Nanobody substitutions against a Streptomyces DUF952 domain-containing protein

This site on a DUF952 domain-containing protein from Streptomyces posed a problem of mixed chemistry. Aromatic rings and small helical residues lay among loops carrying both arginines and acids, so a binder had to cover nonpolar surface while accommodating charges of either sign.

Target sequence: MPEPTPTPDPSLTPTPDPTTPILHLTERVLWDEARARGVYEMSTRGRTLQEEGFVHCSTAAQLPATAATFYADLDDLVVLVIDPALLGVPVRYEAARPGGEEFPHVYGPIPVAAVVEARAWPQA

Starting nanobody: EVQLVESGGGLVQPGRSLTLSCAASGFNISWAEMGWYRQAPGKQRELVAAIAFVRTKYADSVKGRFTISRDNAKNSIYLQMNSLRPEDTALYYCAAKFVGEEPLYWGQGTQVTVSS

Computed backbone of the complex, before any changes:
């Protein structure tokens, strides 16, 4: 097993570089529907962007814990690799609680063109 | 500070219904996994129900009788308990789990007693 990455101290962690790819875990059927429309407008586990106000996303380091917490009961998942420079809407790094770990939130629809890769989760 | 405050427990007769509430503060429940646990005297604490976004999970012993729900605007979760049985008697706890953190955060509990 690889040595675990040290957990950052949330009080001292700087905002990640906005050019760093951000990831979104979703169901394949939702991605297929978004590809047909040209835009992804869901958030997490059946909540829409409109209902949630943003799309919940992760960094690469955060994705396994997100999958375990929110998607442990589902198969056929897809990771969308998003280039934040292509989004055209704000990305904000926000925590569920003060001093908690910050996750990227995309405040608007994600154009399919901003998704530079879609791959199976977990990767084979 | 993460705080969870349960309410709505009480003494009820078998077959009746009760709704528990958990008001959360210090975090947004929509970004956490929230749950209800219970502990009867002399038993280990067990998961009753959990909710993360639209995903719900129930203990086999309560499926079809109990329903977890949440209200993001009130930052609260609820447990609707129908068809209560004496074996549902326990101290009921609200819990929160944040992504990447091992420990659960707990409320103080609310007592439910199902008895004639």
């Amino acid at each position: 097993m690889p040595e675990p990455t040290p957990t950052p101290d949330p009080s001292l962690t700087p905002t990640p570089d906005p050019t760093t790819p951000i990831l979104h875990l979703t169901e394949r059927v939702l991605w297929d529907e978004a590809r047909a429309r040209g835009v992804y407008e869901m958030s997490t586990r059946g909540r829409t962007l409109q209902e949630e106000g943003f799309v919940h996303c992760s960094t690469a380091a955060q994705l396994p814990a997100t999958a375990a917490t929110f998607y442990a009961d589902l198969d056929d998942l897809v990771v969308l690799v998003i280039d934040p420079a292509l989004l055209g809407v704000p990305v904000r790094y926000e925590a569920a609680r003060p001093g908690g770990e910050e996750f990227p939130h995309v405040y608007g629809p994600i154009p399919v063109a901003a998704v530079v890769e879609a791959r199976a989760w977990p990767q084979a | 500070e993460v705080q969870l405050v349960e309410s709505g427990g009480g003494l009820v007769q078998p077959g009746r219904s009760l709704t528990l509430s958990c008001a959360a503060s210090g975090f947004n429940i929509s970004w956490a996994e929230m749950g209800w646990y219970r502990q009867a005297p002399g038993k280990q604490r067990e998961l009753v129900a959990a909710i993360a976004f639209v995903r719900t999970k129930y203990a086999d012993s309560v499926k079809g009788r109990f329903t977890i729900s949440r209200d993001n605007a009130k930052n609260s979760i609820y447990l609707q308990m129908n068809s209560l049985r004496p074996e549902d008697t326990a101290l009921y706890y609200c819990a929160a789990k944040f992504v990447g953190e091992e420990p659960l955060y707990w409320g103080q509990g609310t007592q439910v007693t199902v008895s004639s």

All structures and effects on binding were computational predictions, and none was measured. Residues are numbered sequentially along each chain, without an antibody numbering scheme. Substituted residues always belong to the binder.

The first trial made S30N+E33N in CDR1, where Ser30 grazed target Glu52 and Glu33 grazed target Thr69. With these substitutions, predicted affinity fell. The variant could not be placed reliably on the target, and the faint original contacts did not explain the loss.

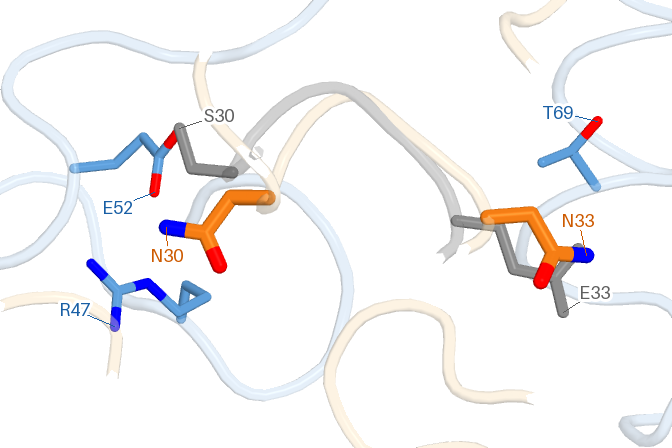
S30N+E33N near target Arg47, Glu52 and Thr69, with old side chains gray, new ones orange and target residues blue. Only one of the repeated predictions is pictured each time, with dashes for its possible hydrogen bonds; only those that persist from model to model count as bonds in the text.

The second trial made N28T+F53N+V54G. Asn28 shared a backbone hydrogen bond with target Ala96. In CDR2, Phe53 lay against target Thr44, Arg45, Arg47, His56 and Phe70, and Val54 against Arg45. This binder far outperformed the starting design in the prediction and became the parent sequence. Thr28 only brushed target Ala96, Asn53 retained contact with Arg47 and Phe70, and Gly54 scarcely reached Arg45. Smaller, less hydrophobic residues may have suited the polar arginine loop, though no substitution could be credited alone.

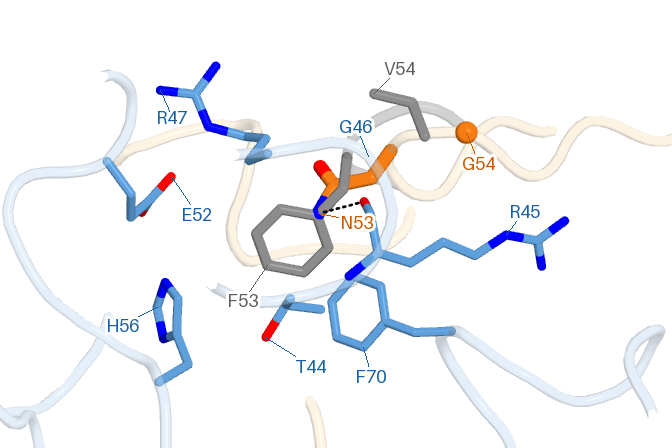
F53N+V54G among target Thr44, Arg45, Arg47, His56 and Phe70.

The third trial made W31R+N53Y. Trp31 hydrogen-bonded to target His56 and rested against Ala95, Ala96, Phe103 and His105, while Asn53 met target Arg47 and Phe70. The sequence was predicted to bind much more loosely, with no dependable pose. Arginine probably replaced the broad indole poorly, and tyrosine may have returned unwelcome bulk to CDR2.

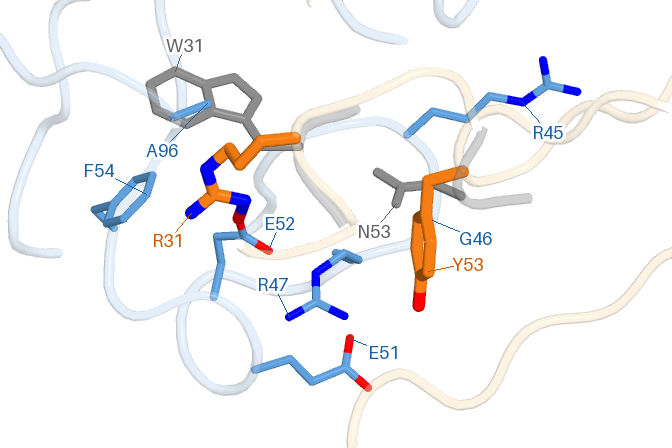
W31R+N53Y near target Arg45, Arg47, Glu52, Phe54 and Ala96.

The fourth trial made G26D+W31N. Gly26 skimmed target Ala96, Arg97 and Pro98, and Trp31 occupied the patch around target His56. Computed binding was weaker. Asp26 remained peripheral, while Asn31 kept the hydrogen bond to His56 and contact with Ala96 but lost target Ala95, Phe103 and His105. The hydrogen bond apparently could not stand in for the ring's packing.

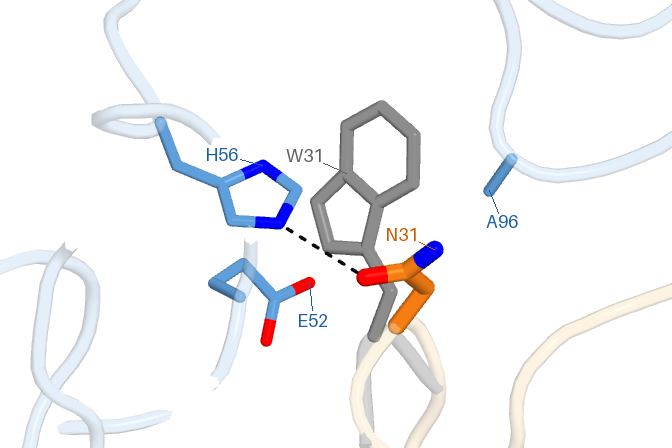
W31N with target Glu52, His56 and Ala96, the old binder overlaid on the new pose.

The fifth trial made A52K+F98Y. Ala52 sat against target Thr69 and Phe70, and Phe98 in CDR3 against target Ala96 and Arg97. The variant was expected to bind far more weakly than the parent sequence, and its placement was uncertain. A long, charged lysine may not have fitted where a methyl group met the helix, although the tyrosine could also have contributed.

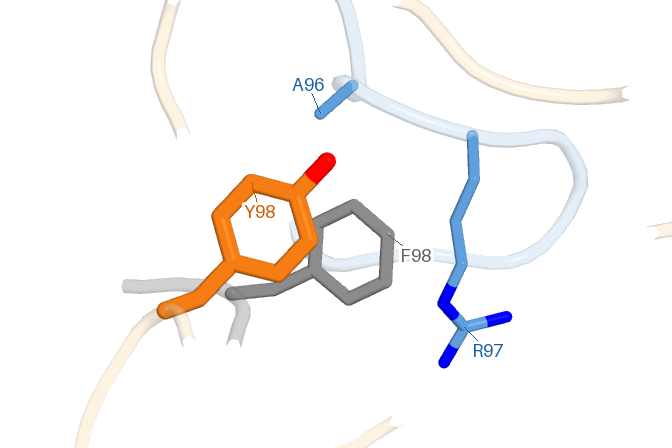
F98Y beside target Ala96 and Arg97, the variant overlaid on the earlier design's pose.

The sixth trial made S30T+R55Y+T56I. Ser30 hydrogen-bonded to target Glu52, and Thr56 had no consistent partner. Arg55 in CDR2 bonded to the backbone of target Thr69 and touched Asp73 and the like-charged Arg45. Predicted affinity fell sharply. Thr30 and Tyr55 preserved the hydrogen bonds, Ile56 stayed free, and neighboring CDR2 residues gained contacts with target Thr44 and Arg45. Tyr55 reached target Phe70 but left Asp73, suggesting that a positive charge near that acid mattered more than added packing.

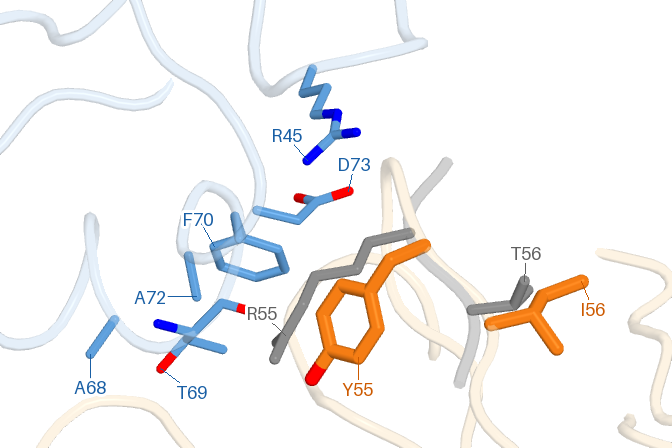
R55Y+T56I near target Arg45, Thr69, Phe70 and Asp73.

The seventh trial, A52R+F98W, returned to the alanine against target Thr69 and Phe70 and the phenylalanine against Ala96 and Arg97. In the model this binder greatly underperformed the parent sequence and found no credible pose. Both side chains had grown, making crowding a plausible cause.

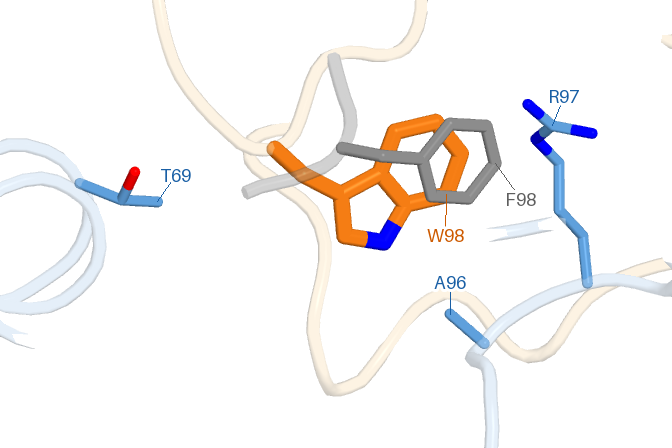
F98W with target Thr69, Ala96 and Arg97, the variant overlaid on the earlier design's pose.

The eighth trial made R55M+F98Y+V99W. Arg55 bonded to the target Thr69 backbone, Phe98 leaned on target Ala96 and Arg97, and Val99 nestled among target Ala65, Thr69, Phe70 and Phe103. The sequence was predicted to bind much more loosely, and no reliable complex emerged. Tryptophan may have overfilled the valine's space, and methionine could not donate arginine's hydrogen bond.

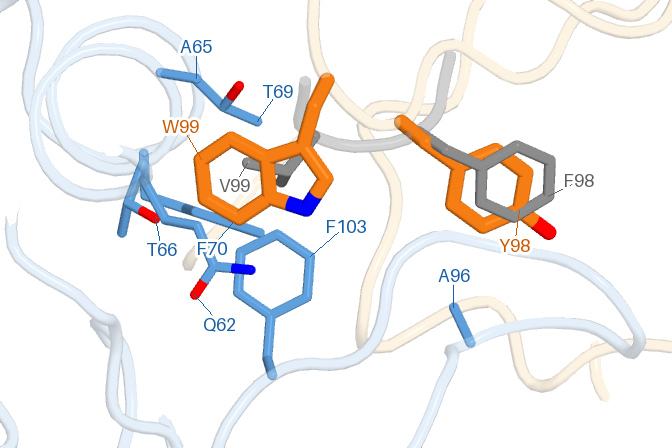
V99W+F98Y near target Ala65, Thr69, Phe70, Ala96 and Phe103, the variant overlaid on the earlier design's pose.

The ninth trial made T56I+Y105W. Thr56 made no lasting contact, while Tyr105 in CDR3 hydrogen-bonded to target Arg97. Computed binding was stronger, and this variant became the parent sequence. Trp105 lay against Arg97, Ile56 remained without a partner, and binder Arg55 gained a hydrogen bond to the target Ala68 backbone. An indole offers a broad, electron-rich face to arginine, which may explain the gain, though an indirect effect of Ile56 on CDR2 was also possible.

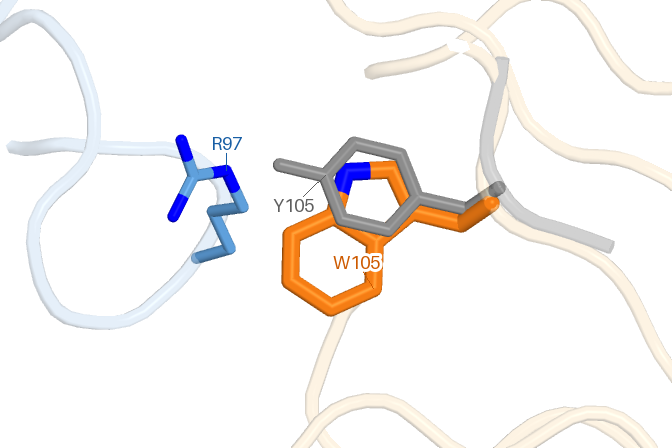
Y105W beside target Arg97.

The tenth trial made G54K+V99S+G100S. Gly54 grazed target Arg45, Gly100 grazed target Ala65 and Glu101, and Val99 contacted target Ala65, Thr66, Thr69, Phe70 and Phe103. Predicted affinity dropped steeply. Lys54 reached target Arg45 and Gly46, and Ser100 brushed Ala65. Ser99 gave up the valine's contacts and hydrogen-bonded to target Glu101. The salt bridge to target Arg97 passed from binder Glu101 to binder Glu102, and Trp31 lost its packing against target His56. Losing nonpolar contact with the helix was a likely cost.

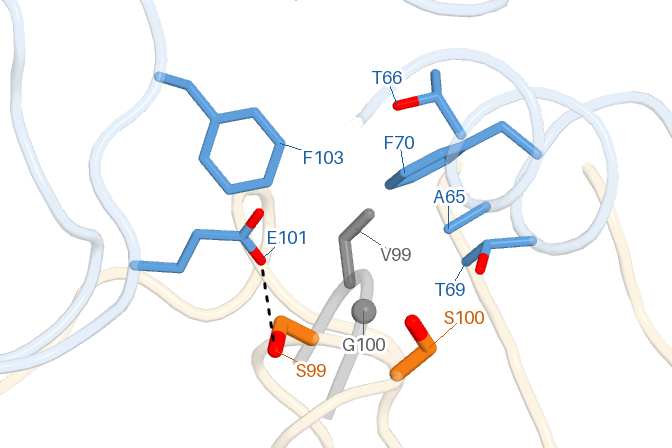
V99S+G100S among target Ala65, Thr66, Thr69, Phe70, Glu101 and Phe103.

The eleventh trial, V99Y+W105E, replaced the valine against the target helix and Phe103 and the tryptophan against target Arg97. This binder was predicted to fall far short of the parent sequence, and its pose was unresolved. Tyrosine was perhaps too large, and any attraction between glutamate and Arg97 apparently did not compensate.

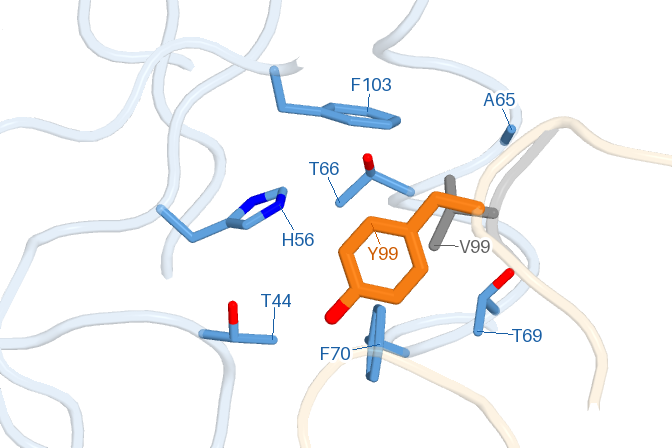
V99Y near target His56, Ala65, Thr66, Thr69, Phe70 and Phe103.

The twelfth trial made W31V+N53G+E101Q. In this parent sequence, Trp31 hydrogen-bonded to target Glu52 and touched Phe54, His56, Ala95, Ala96 and His105. Asn53 bonded to the target Thr44 backbone, and binder Glu101 formed a salt bridge with target Arg97. The sequence was modelled as binding much more loosely, without a trustworthy pose. Removing a ring, an amide and a charge together probably weakened the hold of every CDR.

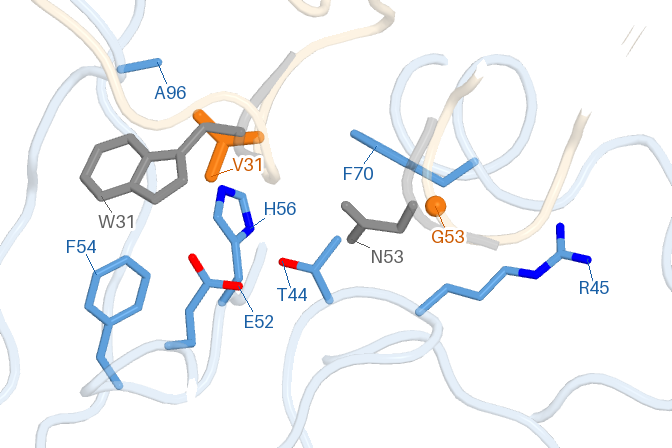
W31V+N53G among target Thr44, Glu52, Phe54, His56, Phe70 and Ala96.

The thirteenth trial made S30E+E33Q+R55A. Ser30 bonded to target Glu52, Glu33 skimmed target Thr69, and Arg55 held the backbone of target Ala68 and Thr69 while touching Asp73. Predicted binding was much weaker. Glu30 formed a salt bridge with target Arg47, Trp31 gained a hydrogen bond to target His56, and Gln33 stayed marginal. Ala55 made only glancing contacts, so the lost arginine and serine interactions seemed to outweigh the gains.

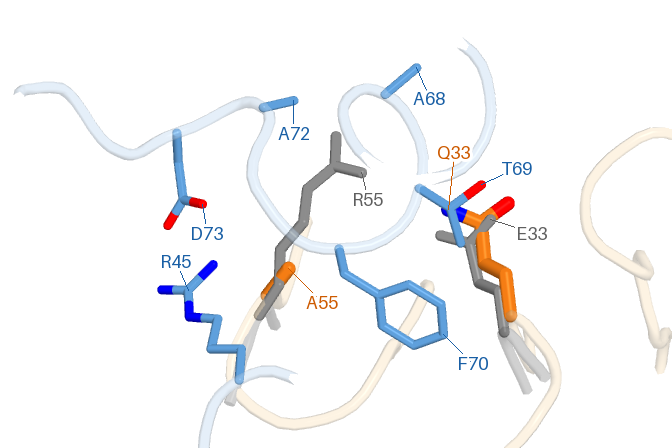
R55A+E33Q near target Arg45, Ala68, Thr69, Phe70 and Asp73.

The fourteenth trial made F98P+G100L. Phe98 rested on target Ala96 and Arg97, and Gly100 lightly met target Ala65 and Glu101. The variant was expected to bind far more weakly than the parent sequence and had no clear placement. Proline restricts the backbone and leucine lacks glycine's freedom, so CDR3 may have lost its shape along with its phenyl ring.

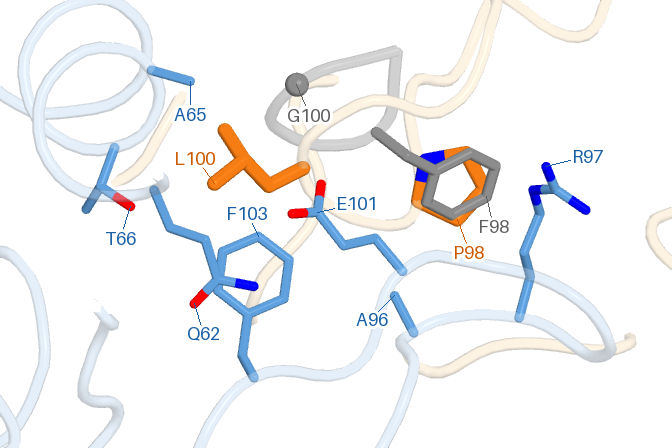
G100L+F98P near target Ala65, Ala96, Arg97 and Glu101, the variant overlaid on the earlier design's pose.

The fifteenth trial made I29F+R55N. Ile29 had no regular partner, while Arg55 engaged target Ala68, Thr69 and Asp73. Predicted affinity fell. Phe29 found no partner either, and Asn55 kept the bond to Thr69 and touched target Phe70 but lost Ala68 and Asp73. In CDR1, Thr28 gained a backbone bond to target Ala96, while Trp31 traded target Glu52, Phe54 and Ala95 for Thr44. Either the shorter, neutral asparagine or this rearrangement could have been responsible.

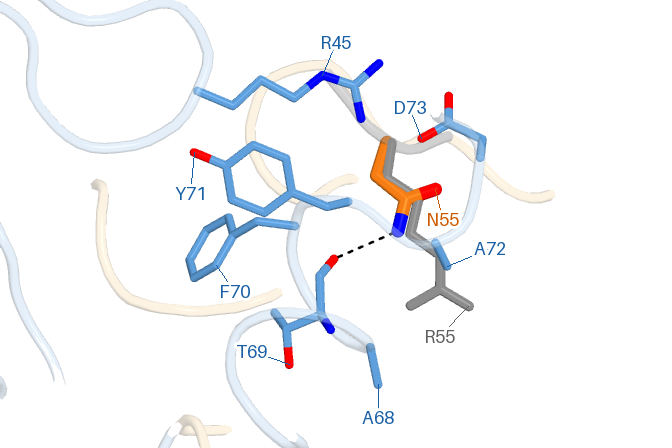
R55N with target Ala68, Thr69, Phe70 and Asp73, the old binder overlaid on the new pose.

The sixteenth trial made G26Y+A52L+E101A. Gly26 skirted target Ala96 through Pro98, Ala52 met target Thr69 and Phe70, and binder Glu101 paired with target Arg97. In the prediction this binder greatly underperformed the parent sequence and could not be positioned with confidence. Leucine may have crowded the helix, and alanine could not maintain the salt bridge.

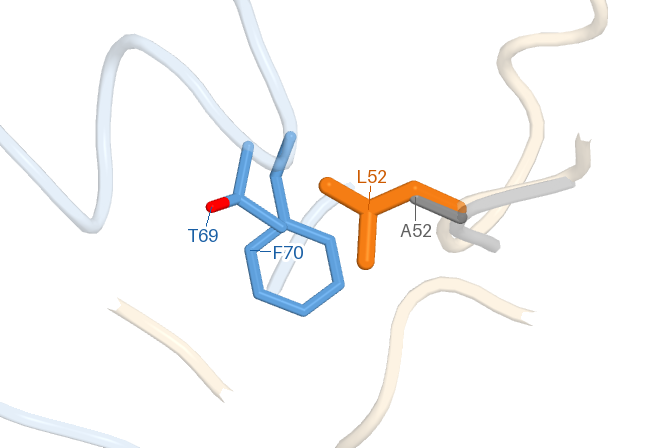
A52L beside target Thr69 and Phe70, the variant overlaid on the earlier design's pose.

The best design came from the ninth trial and carried N28T+F53N+V54G+T56I+Y105W. It was predicted to bind far better than the starting nanobody, through a confidently modelled interface.

Final sequence: EVQLVESGGGLVQPGRSLTLSCAASGFTISWAEMGWYRQAPGKQRELVAAIANGRIKYADSVKGRFTISRDNAKNSIYLQMNSLRPEDTALYYCAAKFVGEEPLWWGQGTQVTVSS

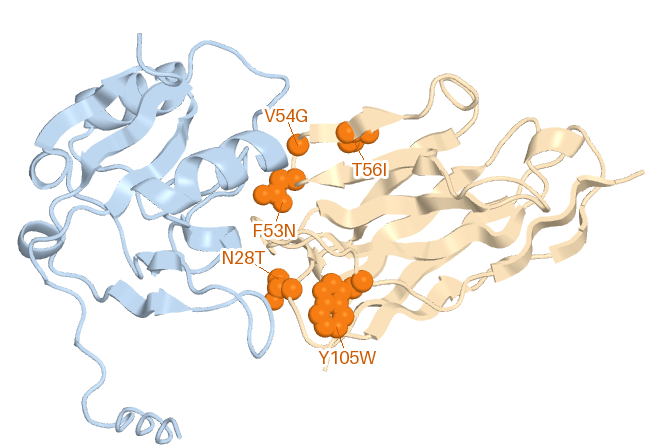
The whole final complex, with the target pale blue, the binder pale orange and side chains that differ from the start as orange spheres.

Because substitutions always came in groups, preferences at single positions remained inferences. The predictions favored binder Trp31 across target Phe54, His56 and His105, with Ser30 bonding to target Glu52. Against the target helix they favored a small Ala52, a compact nonpolar Val99, and a long, positive Arg55 reaching the backbone and Asp73. Beside the target's Arg45 loop they preferred polar Asn53 with Gly54, and around target Arg97 they preferred the binder's aromatic Phe98 and Trp105 with its acidic Glu101. They disfavored designs that enlarged binder position 52, made position 99 aromatic or polar, or replaced binder Trp31, Arg55, Phe98 or Glu101, even where new polar contacts appeared.